The target is a HEPN domain-containing protein from Candidatus Woesearchaeota, possibly one domain of a longer chain. The site is a mostly helical surface that mixes hydrophobic and charged side chains, and the binder is a nanobody of 124 residues.

Target sequence: MVESALVSEAFRQCETDGMYLTLESVPKGRVRAMVRVAQEDIAALSLLEGAGLHNTMFKIAYDALHTLAGALLLAQKIKPKNHQCLFAYVCSKFPALRIDWGICEQMRSKRNKLHYYGSVVRSAEWKGLEVQMLLYAEALCSEIAGLLD

Starting nanobody: QVQLQESGGGLEQAGDSLRLSCAASGLTSSNNDMGWFRQAPGKEREFVAYIFERLRYTYYTNSVKGRFTISRDNAKNTVYLQMNSLKPEDTAVYYCARLGPGFYDTIGGFEFYWGQGTQVTVSS

Every structure and outcome here comes from a model's prediction, not from an experiment. Numbering runs sequentially along each chain, without an antibody scheme. Replacements are always in the binder, and each mutant is built on and compared with the baseline, the best design so far.

## Mutant 1: Arg54Phe and Gly108Asn

Arg54, in CDR2, lies against target Glu138, Cys141 and Ser142 and makes backbone hydrogen bonds to Gln39 and Glu138. Gly108, in CDR3, makes one to target Gln132. The predicted outcome is a gain of affinity.

Phe54 keeps the arginine's contacts and also reaches target Ala145. Asn108 adds a side-chain hydrogen bond to target Gln132 and rests against it and Leu135. Either addition could explain the gain. Both replacements enter the baseline.

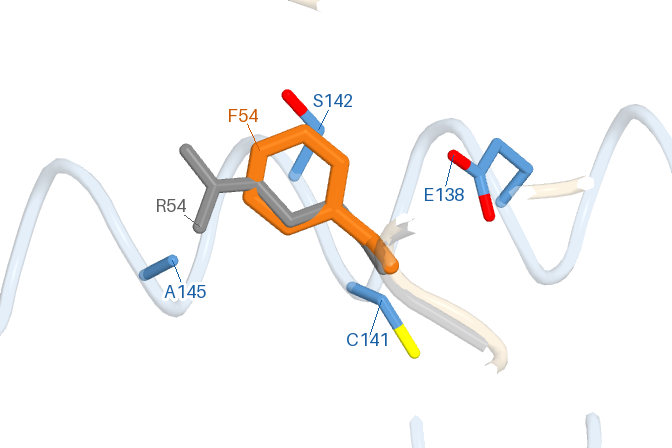
Arg54Phe beside target Glu138, Cys141, Ser142 and Ala145, with the old side chain gray, the new one orange and target residues blue. The close-ups each come from a single predicted structure, whose polar contacts are dashed; only those that persist from model to model count as bonds in the text.

## Mutant 2: Arg56Val and Tyr59Arg

In CDR2, Arg56 grazes target Gln39, while Tyr59 covers Glu130, Val131 and Leu134. This variant is expected to lose much of its affinity.

Val56 still grazes the glutamine. Arg59 forms salt bridges with target Glu49 and Glu130, but the tyrosine's packing disappears, the binder shifts, and its framework Phe47 leaves target Val131. Exposed ion pairs are probably poor compensation for covering hydrophobic surface.

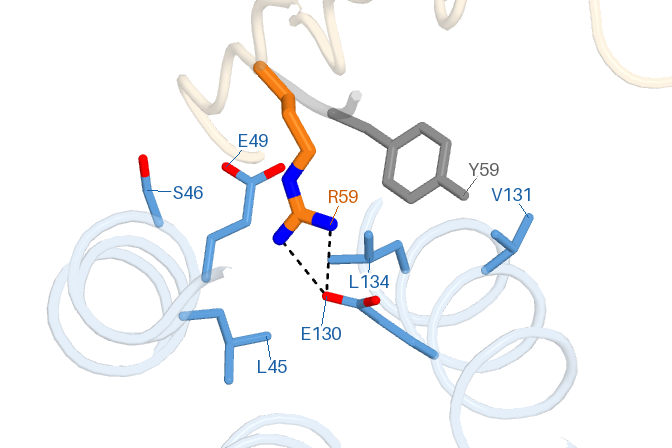
Tyr59Arg among target Leu45, Ser46, Glu49, Glu130, Val131 and Leu134.

## Mutant 3: Glu53Leu and Phe54Thr

Glu53, in CDR2, makes a backbone hydrogen bond to target Glu138, and Phe54 spans the helix from Glu138 to Ala145. The model estimates that these replacements diminish binding.

Leu53 loses its bond. Thr54 adds a hydrogen bond to target Glu138 but packs only against Cys141. A small polar side chain seems unable to cover the surface that the ring does, though position 53 may share the cost.

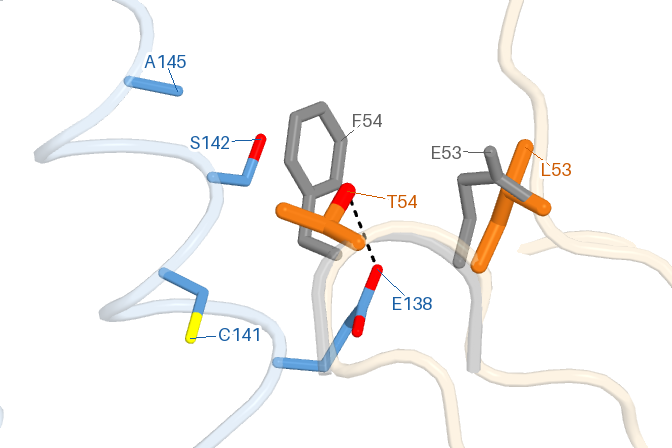
Phe54Thr and Glu53Leu with target Glu138, Cys141, Ser142 and Ala145.

## Mutant 4: Asn108Leu and Phe110Asp

Asn108 hydrogen-bonds to target Gln132, and Phe110, also in CDR3, nestles among Arg98, Leu135, Tyr136 and Ala139. The prediction is a large loss of affinity.

Neither new residue holds a steady contact, although the binder's Phe103 and Tyr104 now meet the target. Leucine has no side-chain hydrogen-bonding group, and aspartate is costly to bury, so CDR3 plausibly loses both anchors together.

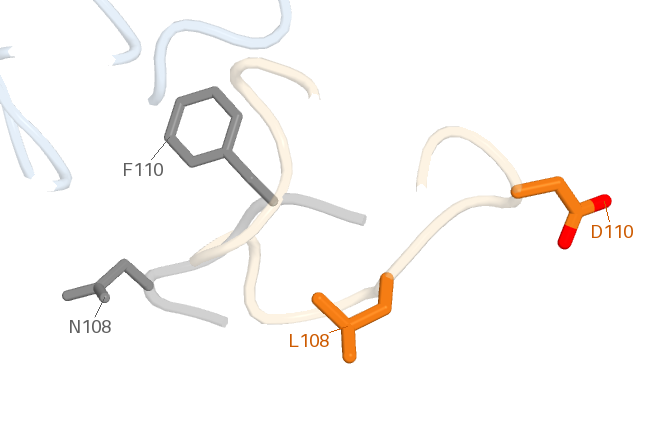
Phe110Asp and Asn108Leu, with the old binder laid onto the new pose.

## Mutant 5: Asp33Ser and Tyr104Gly

Asp33, in CDR1, presses against target Glu138, placing two negative charges together. Tyr104, in CDR3, has no stable contact. The variant is expected to gain affinity.

Ser33 hydrogen-bonds to target Glu138, and the binder's Asn31 now does too. Gly104 makes no steady contact. Exchanging repulsion for a hydrogen bond is the likeliest explanation, although an effect of glycine on the loop cannot be excluded. Both replacements are carried forward.

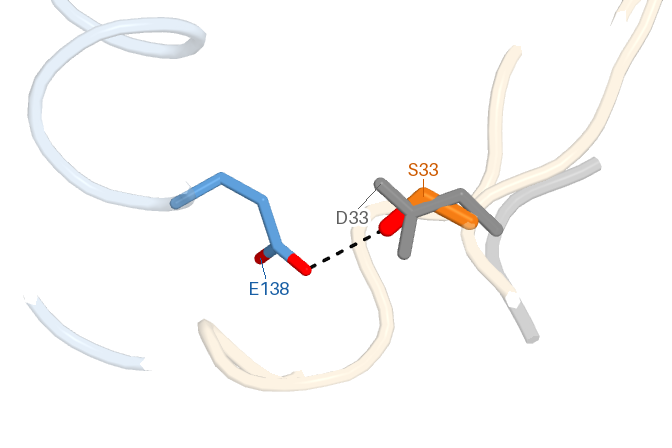
Asp33Ser next to target Glu138.

## Mutant 6: Leu55Phe and Phe112Leu

Leu55, in CDR2, fits among target Ile42, Leu134, Ala137 and Glu138, with a backbone hydrogen bond to the last. Phe112, in CDR3, only brushes target Leu135. By the model's estimate, binding falls sharply.

Phe55 reaches target Gln39 and Cys141 but gives up Leu134 and the backbone bond. Leu112 makes no lasting contact, and the binder moves. The ring may be too bulky for the space between the helices.

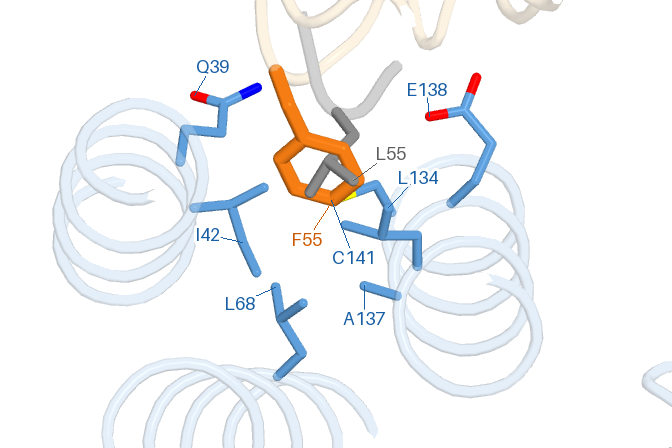
Leu55Phe amid target Gln39, Ile42, Leu68, Leu134, Ala137, Glu138 and Cys141.

## Mutant 7: Phe52Leu and Gly109Asp

Phe52, in CDR2, sits on target Leu134, Leu135 and Glu138. Gly109, in CDR3, makes a backbone hydrogen bond to target Arg98. The predicted result is a steep drop in affinity.

Leu52 no longer reaches target Leu135. Asp109 forms a salt bridge with target Arg98, but the pose changes and the binder's Asn31 loses its hydrogen bond. As in mutant 2, a new ion pair apparently fails to offset disturbed packing.

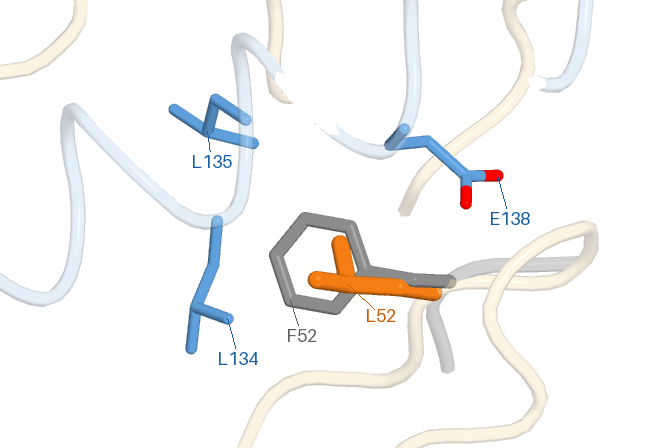
Phe52Leu against target Leu134, Leu135 and Glu138.

## Mutant 8: Phe52Tyr and Phe112Leu

Here Phe52, resting on target Leu134, Leu135 and Glu138, gains a hydroxyl, and Phe112, at the edge of Leu135, shrinks. This variant is expected to bind far more weakly.

Tyr52 keeps the same neighbors and Leu112 has no steady partner. Yet the binder shifts, and its Asn31 and Ser33 both release target Glu138. The hydroxyl may be hard to accommodate, but Phe112Leu also accompanies a shift in mutant 6, so either could be responsible.

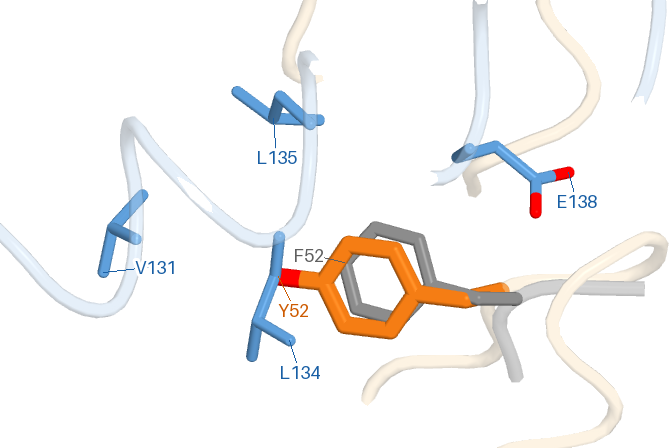
Phe52Tyr with target Val131, Leu134, Leu135 and Glu138.

## Mutant 9: Asn31Asp and Tyr59Leu

Asn31, in CDR1, hydrogen-bonds to target Glu138, and Tyr59 lies across Glu130, Val131 and Leu134. The model estimates that the pair weakens binding.

Asp31 puts a negative charge beside target Glu138, recreating the kind of repulsion removed in mutant 5. Leu59 misses target Val131, and the binder's framework Asn62 loses its hydrogen bond to target Glu49. Both charge and reduced coverage probably contribute.

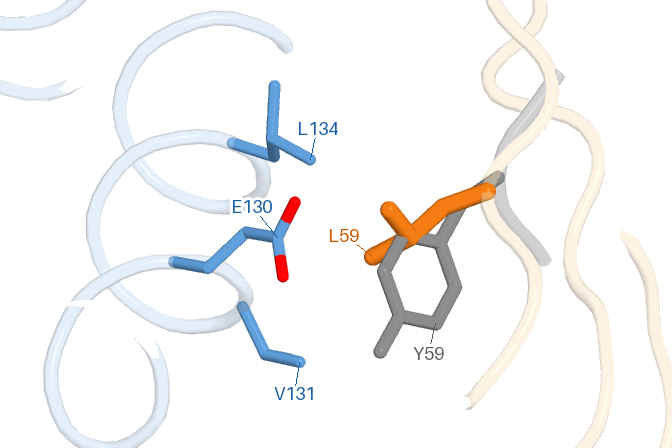
Tyr59Leu beside target Glu130, Val131 and Leu134.

## Mutant 10: Leu55Phe and Glu111Gln

Leu55 occupies the space by target Ile42, Leu134 and Ala137, while Glu111, in CDR3, forms a salt bridge with target Arg98. The predicted outcome is a loss of affinity.

Neutral Gln111 loses the bridge. Phe55 again leaves target Leu134, and binder positions 53, 54 and 55 all lose their backbone bonds to target Glu138. This supports the idea that the larger ring unseats CDR2, though the missing bridge may matter too.

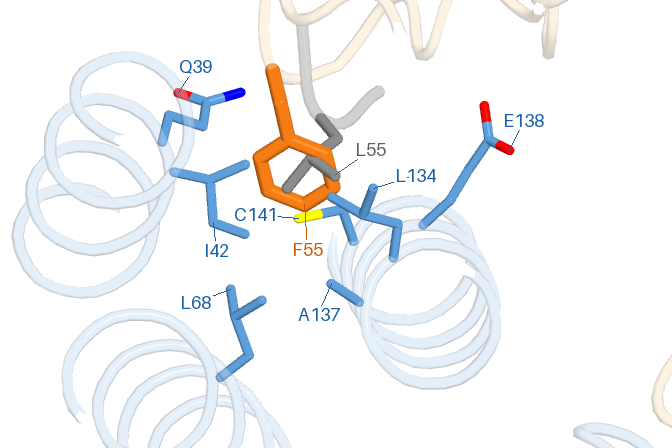
Leu55Phe surrounded by target Gln39, Ile42, Leu68, Leu134, Ala137, Glu138 and Cys141.

## Mutant 11: Gly109Glu and Phe112Tyr

Gly109 bonds through its backbone to target Arg98, and Phe112 lightly touches target Leu135. The variant is expected to lose a great deal of affinity.

Neither new side chain engages the target steadily, so the hoped-for pairing that opposite charges might suggest between Glu109 and target Arg98 is absent. The binder's Asn31 and Asn62 also lose hydrogen bonds. Glycine may permit a loop shape that larger residues disfavor.

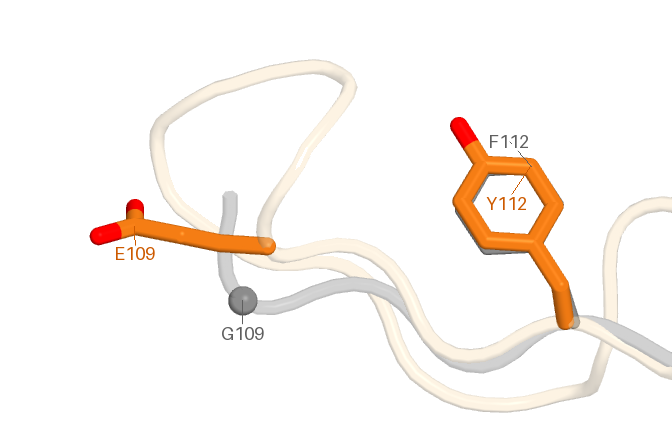
Gly109Glu and Phe112Tyr, with the old binder superimposed on the new pose.

## Mutant 12: Ile107Ala and Asn108Gly

Ile107, in CDR3, skims target Leu135. Asn108 touches the same leucine and hydrogen-bonds to target Gln132. The model estimates that binding is greatly diminished.

Both shortened residues lose contact, and binder Gly109, Phe110 and Glu111 all let go of target Arg98. These side chains may therefore help position the whole loop. Because Ile107 changes too, this is not a clean test of restoring Gly108.

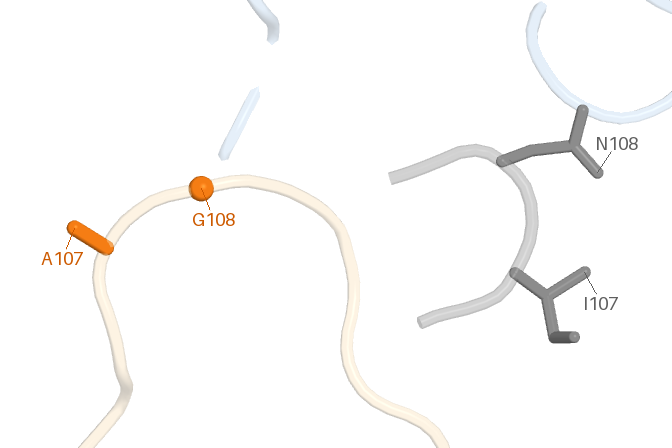
Asn108Gly and Ile107Ala, with the old binder overlaid on the new pose.

## Mutant 13: Phe52Tyr and Gly109Asn

Phe52 covers target Leu134, Leu135 and Glu138, and the Gly109 backbone holds target Arg98. The prediction is a major loss of affinity.

Asn109 has no stable contact. Tyr52 retains its packing, but the pose shifts and binder Asn31 and Ser33 detach from target Glu138. That this repeats mutant 8 points toward the tyrosine, although every replacement of Gly109 also accompanies a large predicted loss.

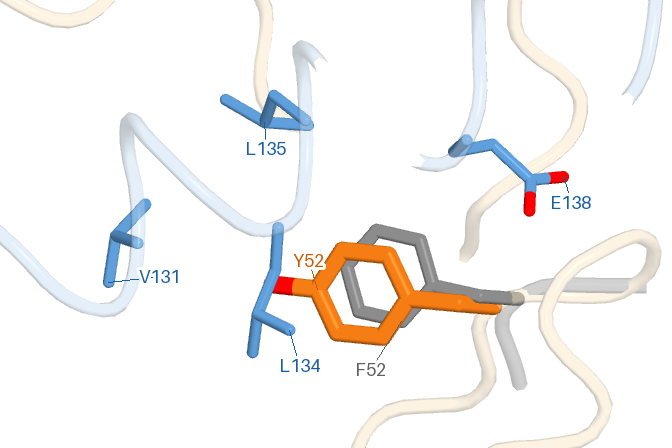
Phe52Tyr near target Val131, Leu134, Leu135 and Glu138.

## Mutant 14: Asn31Glu and Phe54Ile

Asn31 hydrogen-bonds to target Glu138, and Phe54 extends over Cys141 and Ser142 to Ala145. This variant is expected to lose affinity.

Glu31 gives up the hydrogen bond and only grazes target Ser142. Ile54 keeps most of the ring's contacts but falls short of target Ala145. Together with mutants 3 and 9, this suggests that position 54 benefits from reach and that an acid suits position 31 poorly.

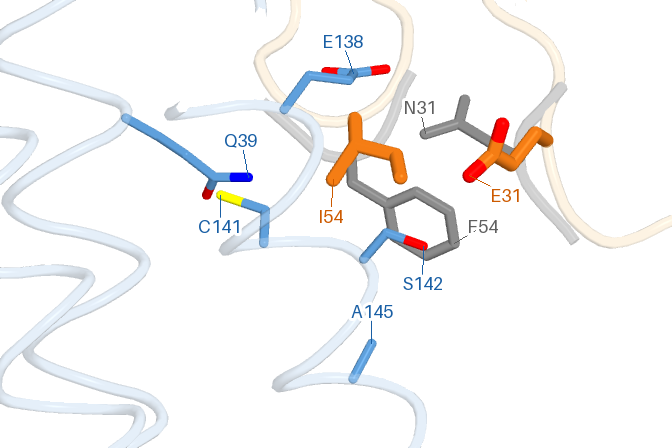
Phe54Ile and Asn31Glu with target Gln39, Glu138, Cys141, Ser142 and Ala145.

## Mutant 15: Glu53Asp and Arg56Lys

Glu53 meets target Glu138 through a backbone hydrogen bond, and Arg56 leans on target Gln39. The model estimates that binding stays about the same.

Asp53 preserves the bond, and Lys56 touches the glutamine more lightly. Both replacements conserve charge, and neither side chain appears central to the interface, which may explain the tolerance. The baseline is retained.

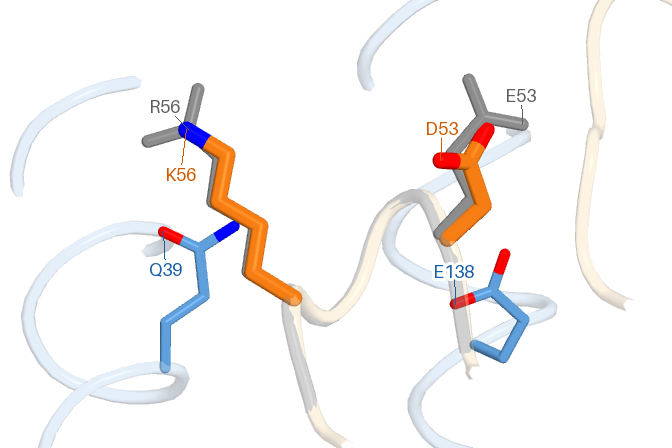
Glu53Asp and Arg56Lys beside target Gln39 and Glu138.

## Mutant 16: Ser33Asn and Tyr57Trp

Ser33 hydrogen-bonds to target Glu138. Tyr57, in CDR2, bridges two target helices, touching Ile42, Ala43, Leu45 and Leu134. The predicted outcome is a large fall in affinity.

Asn33 keeps the bond and presses against the glutamate, while the binder's Asn31 loses its own. Trp57, despite its size, loses target Ile42 and Leu45. Both larger side chains seem to fit less well.

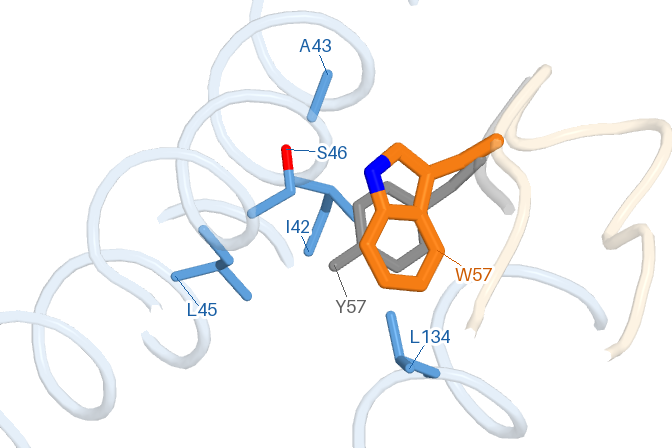
Tyr57Trp among target Ile42, Ala43, Leu45, Ser46 and Leu134.

## Mutant 17: Phe52Tyr and Tyr59Leu

Phe52 and Tyr59 both touch target Leu134, the former also covering Leu135 and Glu138, the latter Glu130 and Val131. The variant is expected to lose substantial affinity.

Both positions keep these neighbors, and Tyr52 even hydrogen-bonds to the backbone of target Val131. Elsewhere, binder Asn31 and Asn62 lose hydrogen bonds, and Asn108 leaves target Leu135. The local contacts do not explain the loss, so small displacements across the interface may be responsible.

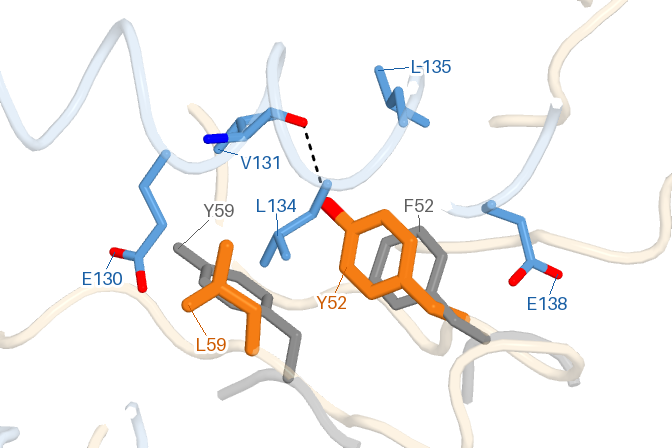
Phe52Tyr and Tyr59Leu with target Glu130, Val131, Leu134, Leu135 and Glu138.

## The resulting design

The best design is mutant 5, which carries Asp33Ser, Arg54Phe, Tyr104Gly and Gly108Asn. It is predicted to bind far better than the starting nanobody, and its interface is modelled with confidence.

Final nanobody: QVQLQESGGGLEQAGDSLRLSCAASGLTSSNNSMGWFRQAPGKEREFVAYIFEFLRYTYYTNSVKGRFTISRDNAKNTVYLQMNSLKPEDTAVYYCARLGPGFGDTINGFEFYWGQGTQVTVSS

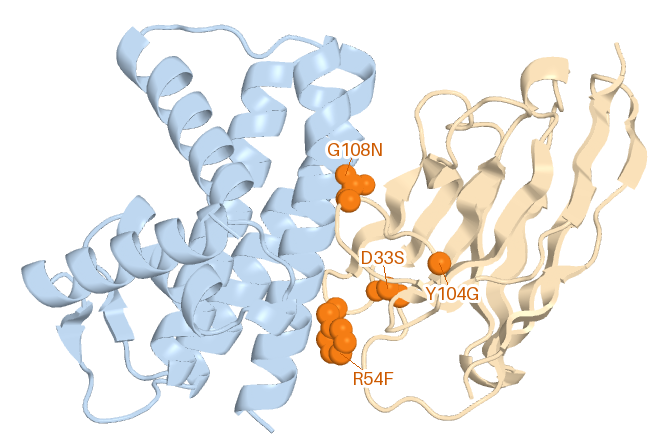
The final complex, with the target pale blue, the binder pale orange and side chains that differ from the start as orange spheres.

## What this target wants

The predictions favor hydrophobic cover over target Val131, Leu134 and Leu135 and the adjoining helical surface. The binder supplies it with Phe47, Phe52, Leu55, Tyr57, Tyr59 and Phe110, while Phe54 extends it to target Ala145. Shape matters, since both larger and smaller substitutes accompany predicted losses.

Target Glu138 is best met by neutral hydrogen-bond donors, the binder's Asn31 and Ser33, together with the CDR2 backbone. In CDR3, the model favors Asn108 against target Gln132, and Gly109 and Glu111 against target Arg98. Binder positions 53 and 56 tolerate conservative replacements.

Since replacements are tested in pairs, these preferences remain inferences. The predictions argue against acids at binder positions 31 and 33, a hydroxyl on the ring at 52, extra bulk at 55 or 57, any side chain tried at 109, and trading aromatic packing for a salt bridge.